Mutating an antibody Fv against a DUF6504 protein

The target was a DUF6504 domain-containing protein from a Bacillota bacterium.

Target sequence: MVEKIDEPVDVMAAFFGGRLVPRLFKWHGRRYAVKEVTSMWTDLEGQFRRYFYAVTTDAPNLYELVFSTKDLRWLLIKIYFD

Starting heavy (HC) and light (LC) chains, each numbered sequentially: VH: QVQLVQSGAEVKKPGASVKVSCKASGYTFTDYAIHWVRQAPGQGLEWMGWINPNIGDTNYAQKFQGRVTMTRDTSISTAYMELSRLRSDDTAVYYCARSLSSRDYLYSRIMGYWGQGTLVTVSS VL: DIQMTQSPSSLSASVGDRVTITCRASQSIYSALNWYQQKPGKAPKLLIYAASSLQSGVPSRFSGSGSGTDFTLTISSLQPEDFATYYCQQTVRLPFTFGQGTKVEIK

Computed backbone of the complex, before any changes:
Amino acid sequence: MVEKIDEPVDVMAAFFGGRLVPRLFKWHGRRYAVKEVTSMWTDLEGQFRRYFYAVTTDAPNLYELVFSTKDLRWLLIKIYFD
Amino acid sequence: QVQLVQSGAEVKKPGASVKVSCKASGYTFTDYAIHWVRQAPGQGLEWMGWINPNIGDTNYAQKFQGRVTMTRDTSISTAYMELSRLRSDDTAVYYCARSLSSRDYLYSRIMGYWGQGTLVTVSS
Amino acid sequence: DIQMTQSPSSLSASVGDRVTITCRASQSIYSALNWYQQKPGKAPKLLIYAASSLQSGVPSRFSGSGSGTDFTLTISSLQPEDFATYYCQQTVRLPFTFGQGTKVEIK
């Protein structure tokens, strides 16, 4: 099952090797440690890049995050339940 | 109506390069991913990589890294896949495929519309 | 790479039969699984995405189920136009690998 969330989240991210990589996000009072970024995608919205990440965490689901350079905000956009 | 029309069949010798074109129509070309998939005669499907036509960014299957280049020309709504240093085991039908949706990352990874295929034969 | 293993590799069936094809991933792919149909000499056609969502224009006799590592494509009553090869594909992790295919032949 895939559920659409589209909610703001707080993200701790790092720049490694010239790439922005999420390391941890906080959603509904829980911290999610990112174990692995399984895939990435970049698109444009107008002139502004958006960076998409599919991540595994210490929870059993797959999470999709997006970072928008337009407003410098992170969203949790989807959860893939196991 | 979404349509992807690929260039015609090609015969190449080992060591050469081939460039297959994929002309898109019926939608906004830059809003959807283009995937490239090949199929050797009598064999299954093999994902080669994808391109975001909006920004030109690509990801390739590691197997093809260093030999494949995926590009596009947005002025003519056309994607290209070039494979260099061809070997006989590169003989295959090469397909382009458009993603299912432009605004959803899940659907960018789903190949909803396919070109007719381009046979590339590599023989010595 | 995530290995996708289909079972069976081929099968023979009669019109009207219920046909079941399975796909197993070497690690969890959650629900990020697509099913494609390919007839000889033709491009693949998308049937099912996200494990169980039916693509527009695909007959309701096709259904998909499963999550994690084990997935099933079912054809409830096989029709003459369904004799084809079927492929599963995962889209969790690059490269987006396919199963080896399952050929459905007329008995």

All structures and outcomes below were computer predictions, with no experiment to confirm them.

Step 1. HC N52Y was paired with HC S108L. HC Asn52 had rested on target Trp41 and hydrogen-bonded to the target's Thr42 backbone; HC Ser108 had only grazed Trp41. With the binder carrying both, its predicted affinity fell sharply. No reliable pose emerged, though the larger side chains may have crowded Trp41.

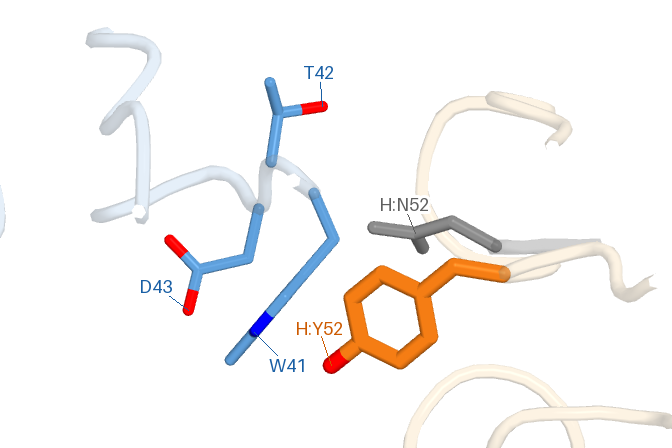
HC N52Y near target Trp41, Thr42 and Asp43, with the old side chain gray, the new one orange and target residues blue. Throughout, dashed lines are the polar contacts of just the one model drawn; the text counts only contacts that most of the models share.

Step 2. HC I51Y changed a residue that skimmed target Trp41, and LC R93L one that salt-bridged target Glu36 and lay against Thr38. Introducing them gave a steep decline in modelled binding. The complex could not be placed confidently, but leucine cannot form that salt bridge, a plausible cost.

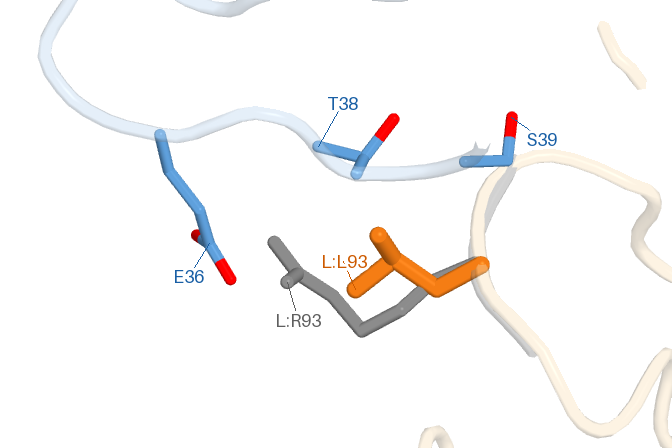
LC R93L, overlaid on the earlier design's pose, near target Glu36, Thr38 and Ser39.

Step 3. HC W50I and LC Y30V replaced two aromatics, the first touching target Trp41, the second target Asn61, Leu62, Tyr80 and Asp82. The prediction flagged the pair as probably looser than the working design. Its geometry was uncertain; smaller side chains presumably covered less of either patch.

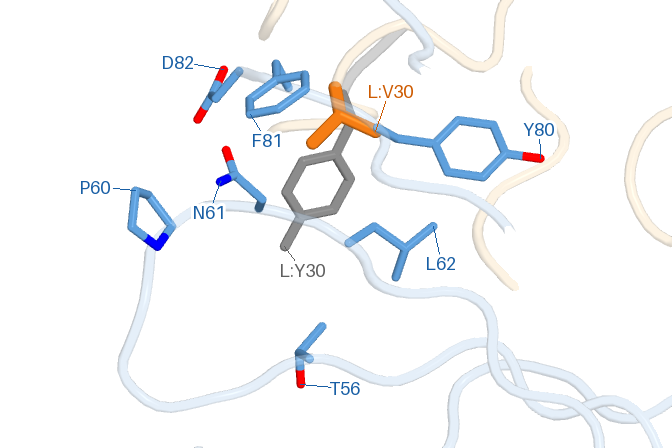
LC Y30V among target Asn61, Leu62, Tyr80 and Asp82.

Step 4. HC L106S came with LC V92F. HC Leu106 had contacted target Lys78 and Tyr80; LC Val92 had touched target Thr38 and Leu62, its backbone hydrogen-bonding to Thr38 and Ser39. This variant was predicted to associate less readily. The serine kept both neighbours and hydrogen-bonded to Lys78, while the phenylalanine reached target Thr56 but lost the Ser39 bond. Reduced hydrophobic cover on Tyr80 may have outweighed the gains.

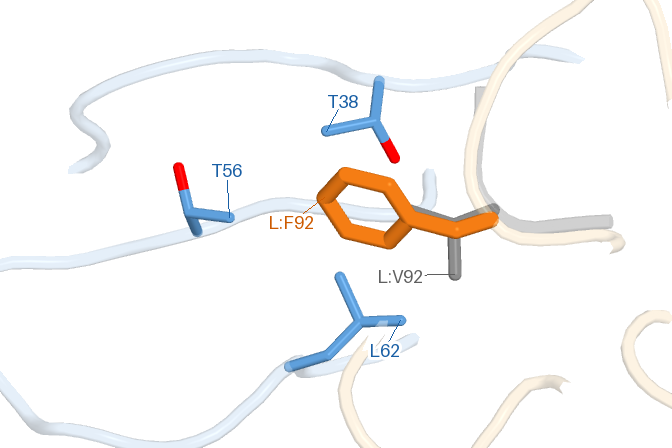
LC V92F beside target Thr38, Thr56 and Leu62.

Step 5. The binder was changed by HC A33N, where alanine had sat against target Trp41, and LC S28H, where serine had hydrogen-bonded to target Asp82. What followed for computed binding was severe impairment. Without a dependable pose, a poor fit of polar asparagine against Trp41 remained only a guess.

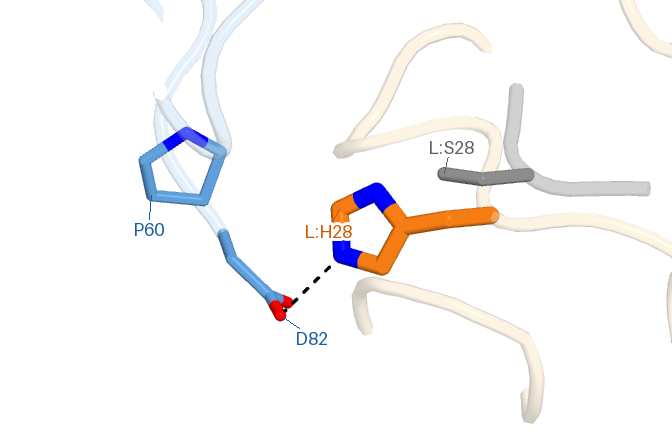
LC S28H near target Pro60 and Asp82.

Step 6. LC R93K and LC L94T altered adjacent residues. The arginine had salt-bridged target Glu36 and leaned on Thr38, which the leucine hardly reached. With both in place, predicted affinity rose, and this became the working design. LC Lys93 kept the arginine's contacts, and LC Thr94 made a backbone-to-backbone hydrogen bond with Thr38. HC Tyr105 gained target Tyr53, though LC Val92 lost its bond to target Ser39. The loop may have settled better along the target strand.

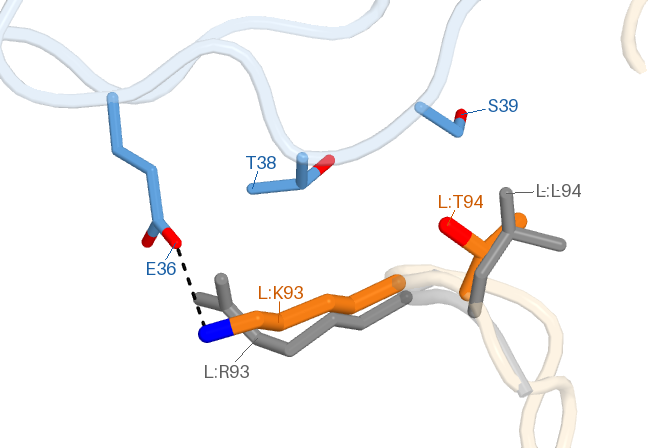
LC R93K and L94T alongside target Glu36, Thr38 and Ser39.

Step 7. HC D104P replaced the salt-bridge partner of target Lys78, and LC T94D the residue bonded to the target's Thr38 backbone. Introducing these brought a large decline in predicted binding. No trustworthy pose resulted. Proline's missing charge and constrained backbone were possible causes, as was the new acid near the target's Glu36.

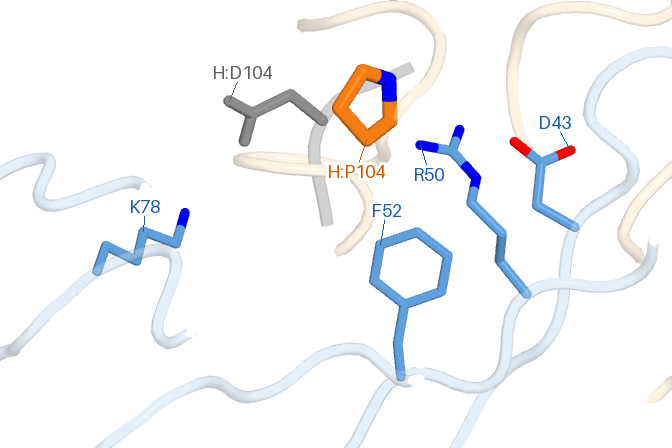
HC D104P near target Asp43, Arg50, Phe52 and Lys78.

Step 8. LC S28H and LC T94A changed the hydrogen-bond partners of target Asp82 and Thr38, respectively. Modelling flagged the variant as probably far looser. LC His28 still bonded to Asp82, but LC Ala94 lost the backbone bond, LC Phe96 left target Ser39 and HC Tyr105 left target Tyr53. Threonine's side chain may have helped position its loop's backbone.

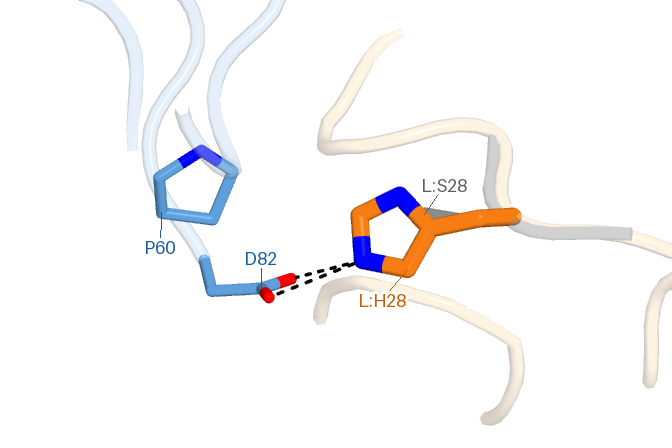
LC S28H with target Pro60 and Asp82.

Step 9. HC N52P was combined with HC L106S. The asparagine had engaged target Trp41 and the Thr42 backbone, the leucine target Lys78 and Tyr80. The resulting Fv was expected to associate much less readily. Its placement was unresolved, but proline lacks asparagine's hydrogen-bonding amide and may have distorted the loop.

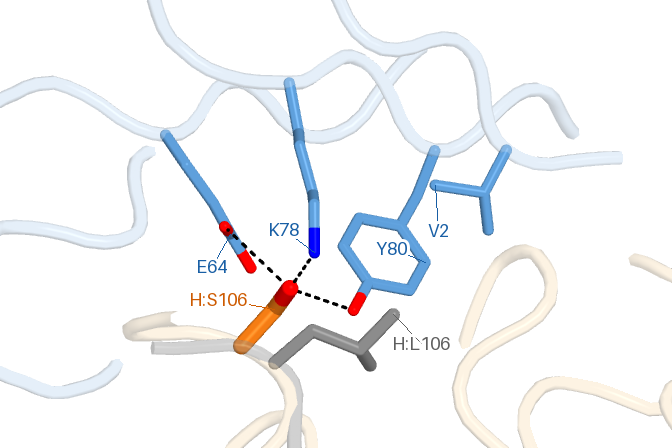
HC L106S near target Val2, Glu64, Lys78 and Tyr80.

Step 10. The binder received HC N59Y, at a position without consistent target contact, and LC S31N, where serine had hydrogen-bonded to the target's Met1 backbone. Enhanced binding followed in the prediction, and both mutations joined the working design. HC Tyr59 lay against target Met40 and Trp41 and hydrogen-bonded to Thr42, while LC Asn31 simply touched Met1. Tyrosine's ring and hydroxyl plausibly suited this mixed nonpolar and polar patch, though neither mutation was tested alone.

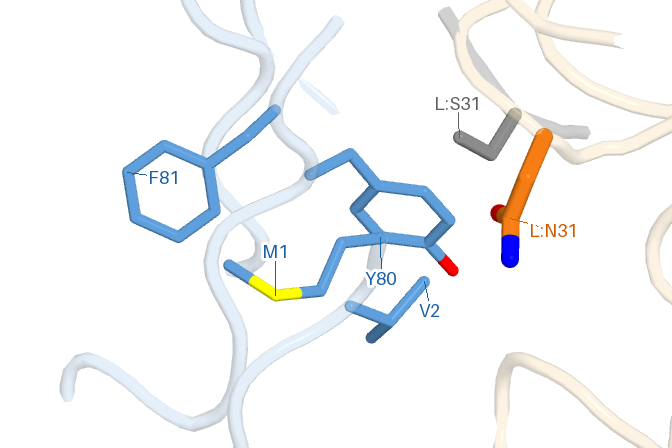
LC S31N near target Met1, Val2, Tyr80 and Phe81.

Step 11. HC I55F accompanied LC K93R. The isoleucine had covered target Thr42, Asp43 and Leu44; the lysine had lain against target Glu36 and Thr38, salt-bridging the former. When the binder carried both, modelled affinity fell steeply. HC Phe55 traded Thr42 for target Arg49, HC Tyr59 lost its Thr42 bond, and HC Arg103 approached the like-charged target Arg50. These shifts may have hurt, while LC Arg93 kept the salt bridge but packed less on Glu36.

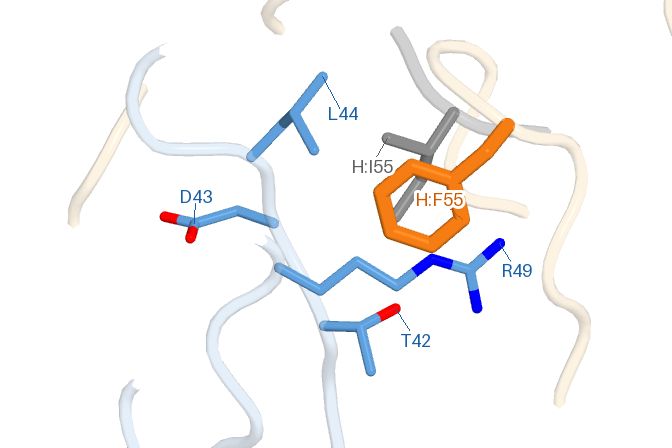
HC I55F beside target Thr42, Asp43, Leu44 and Arg49.

Step 12. HC Y59N and LC K93R restored two starting residues. The tyrosine had engaged target Met40, Trp41 and Thr42, the lysine target Glu36 and Thr38. Introducing the pair produced a large drop in computed binding. HC Asn59 made no lasting contact, whereas LC Arg93 retained the salt bridge, so the uncovered patch probably contributed.

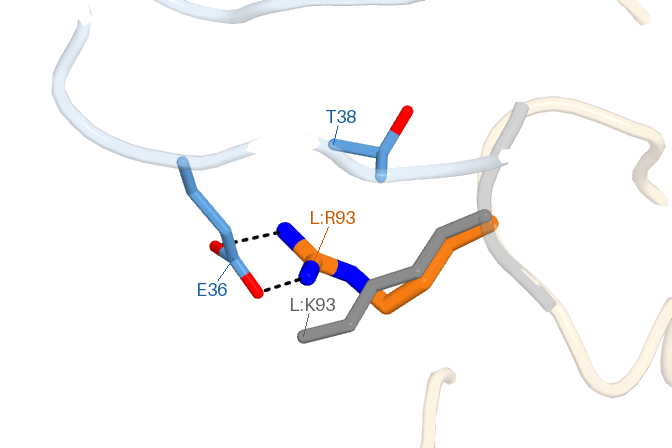
LC K93R beside target Glu36 and Thr38.

Step 13. HC Y59F removed the hydroxyl from the tyrosine bonded to target Thr42, and HC L106I reshaped the side chain on target Lys78 and Tyr80. The prediction marked this variant as probably looser. Both residues kept their packing, but the Thr42 bond vanished and HC Tyr105 lost target Tyr53 and Ala54. Either the missing hydroxyl or isoleucine's different branching could have been responsible.

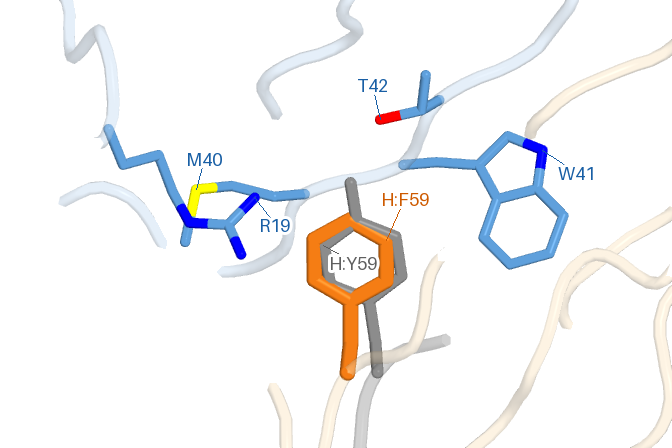
HC Y59F near target Met40, Trp41 and Thr42.

Step 14. HC I55N and LC N31S replaced an isoleucine on target Thr42, Asp43 and Leu44 and an asparagine on target Met1. The variant was modelled as associating less readily. HC Asn55 hydrogen-bonded to Thr42 while HC Tyr59 ceased to, and LC Ser31 regained its Met1 backbone bond. As in step 11, replacing the isoleucine may have unsettled the tyrosine.

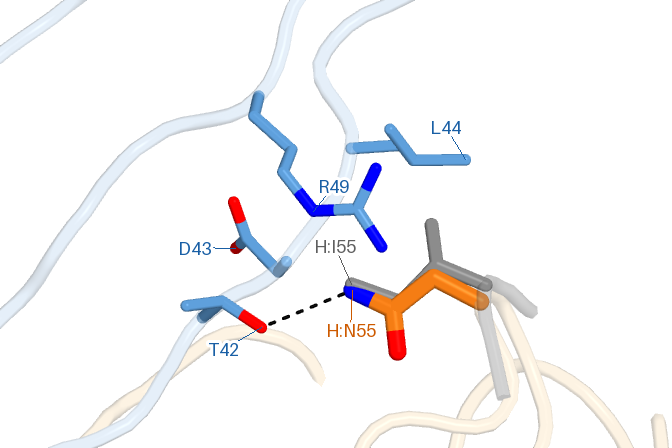
HC I55N among target Thr42, Asp43, Leu44 and Arg49.

Step 15. The binder was changed by HC N52L, where asparagine had engaged target Trp41 and the Thr42 backbone, and LC A32L, where alanine had lacked a stable contact. Impaired binding followed in the model. LC Leu32 reached target Tyr80, and HC Leu52 touched Trp41 and Thr42 without the hydrogen bond. HC Tyr105 lost its bond to the target's Ser39 backbone and its contact with Tyr53 and Ala54. The added packing apparently did not compensate.

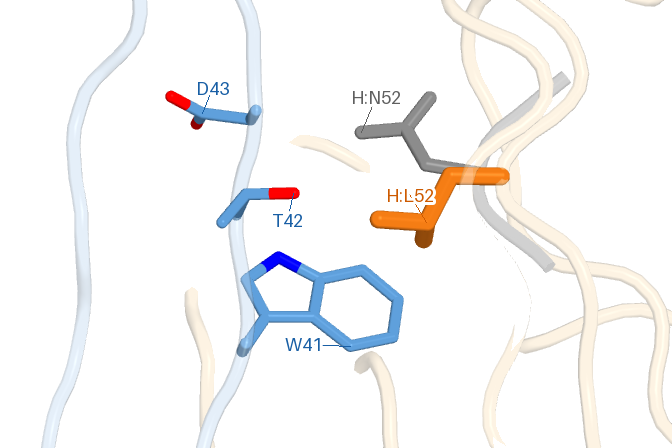
HC N52L beside target Trp41, Thr42 and Asp43.

Step 16. HC Y59N and LC K93G replaced the ring on target Met40 and Trp41 and the charge paired with target Glu36. With these aboard, the binder's predicted affinity fell far. Both new residues merely brushed the target, suggesting that the lost packing, Thr42 hydrogen bond and salt bridge together were costly.

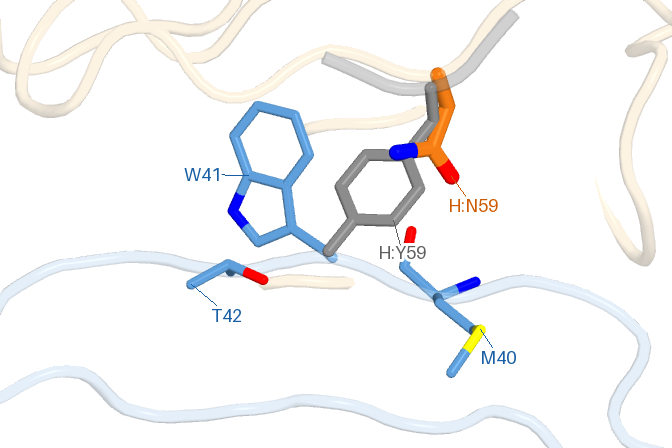
HC Y59N near target Met40, Trp41 and Thr42.

Step 17. LC N31S and LC K93R exchanged the asparagine on target Met1 and the lysine on target Glu36 and Thr38. Introducing them gave a steep decline in expected binding. LC Ser31 still touched Met1 and added a backbone hydrogen bond, and LC Arg93 kept the salt bridge with less packing on Glu36. The contacts did not explain so large a loss.

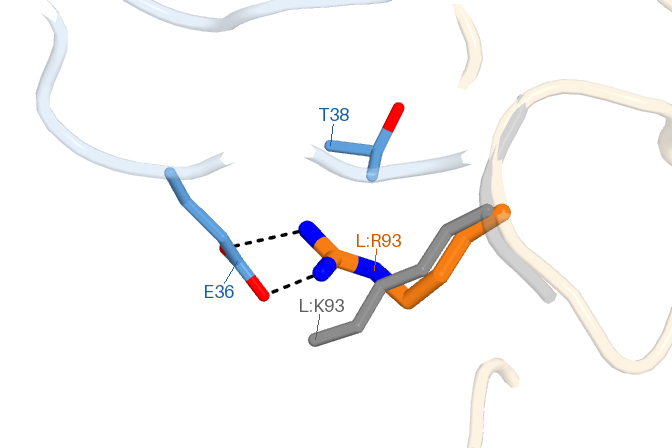
LC K93R with target Glu36 and Thr38.

The best design came from step 10 and carried HC N59Y with LC S31N, R93K and L94T. It was predicted to bind far better than the start, with moderate confidence in its modelled interface.

Final sequence: VH: QVQLVQSGAEVKKPGASVKVSCKASGYTFTDYAIHWVRQAPGQGLEWMGWINPNIGDTYYAQKFQGRVTMTRDTSISTAYMELSRLRSDDTAVYYCARSLSSRDYLYSRIMGYWGQGTLVTVSS VL: DIQMTQSPSSLSASVGDRVTITCRASQSIYNALNWYQQKPGKAPKLLIYAASSLQSGVPSRFSGSGSGTDFTLTISSLQPEDFATYYCQQTVKTPFTFGQGTKVEIK

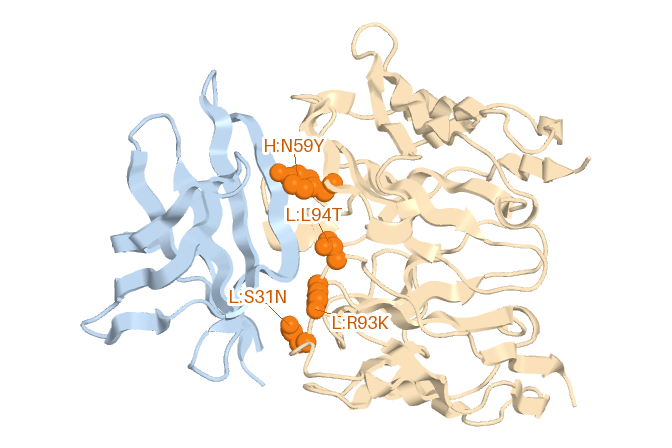
The whole final complex, with the target pale blue, the binder pale orange and side chains that differ from the start as orange spheres.

The predictions favored surrounding target Trp41 with small HC Ala33, aromatic HC Trp50, Tyr59 and Tyr105, and hydrogen-bonding HC Asn52, with aliphatic HC Ile55 further along the strand. Around target Tyr80, they favored keeping hydrophobic HC Leu106 and aromatic LC Tyr30. The preferred design also matched charges, pairing HC Asp57, Asp104 and Arg109 with target Arg49, Lys78 and Glu64, respectively, and LC Lys93 with target Glu36. Beside that lysine, LC Thr94 held the target's Thr38 backbone.

The predictions disfavored variants with proline at HC 52 or 104, smaller replacements for the aromatics, histidine at LC 28, or alanine or aspartate at LC 94. Even conservative swaps warranted care, since every variant restoring arginine at LC 93 fared far worse. All mutations came in pairs, so these single-position preferences remained inferences.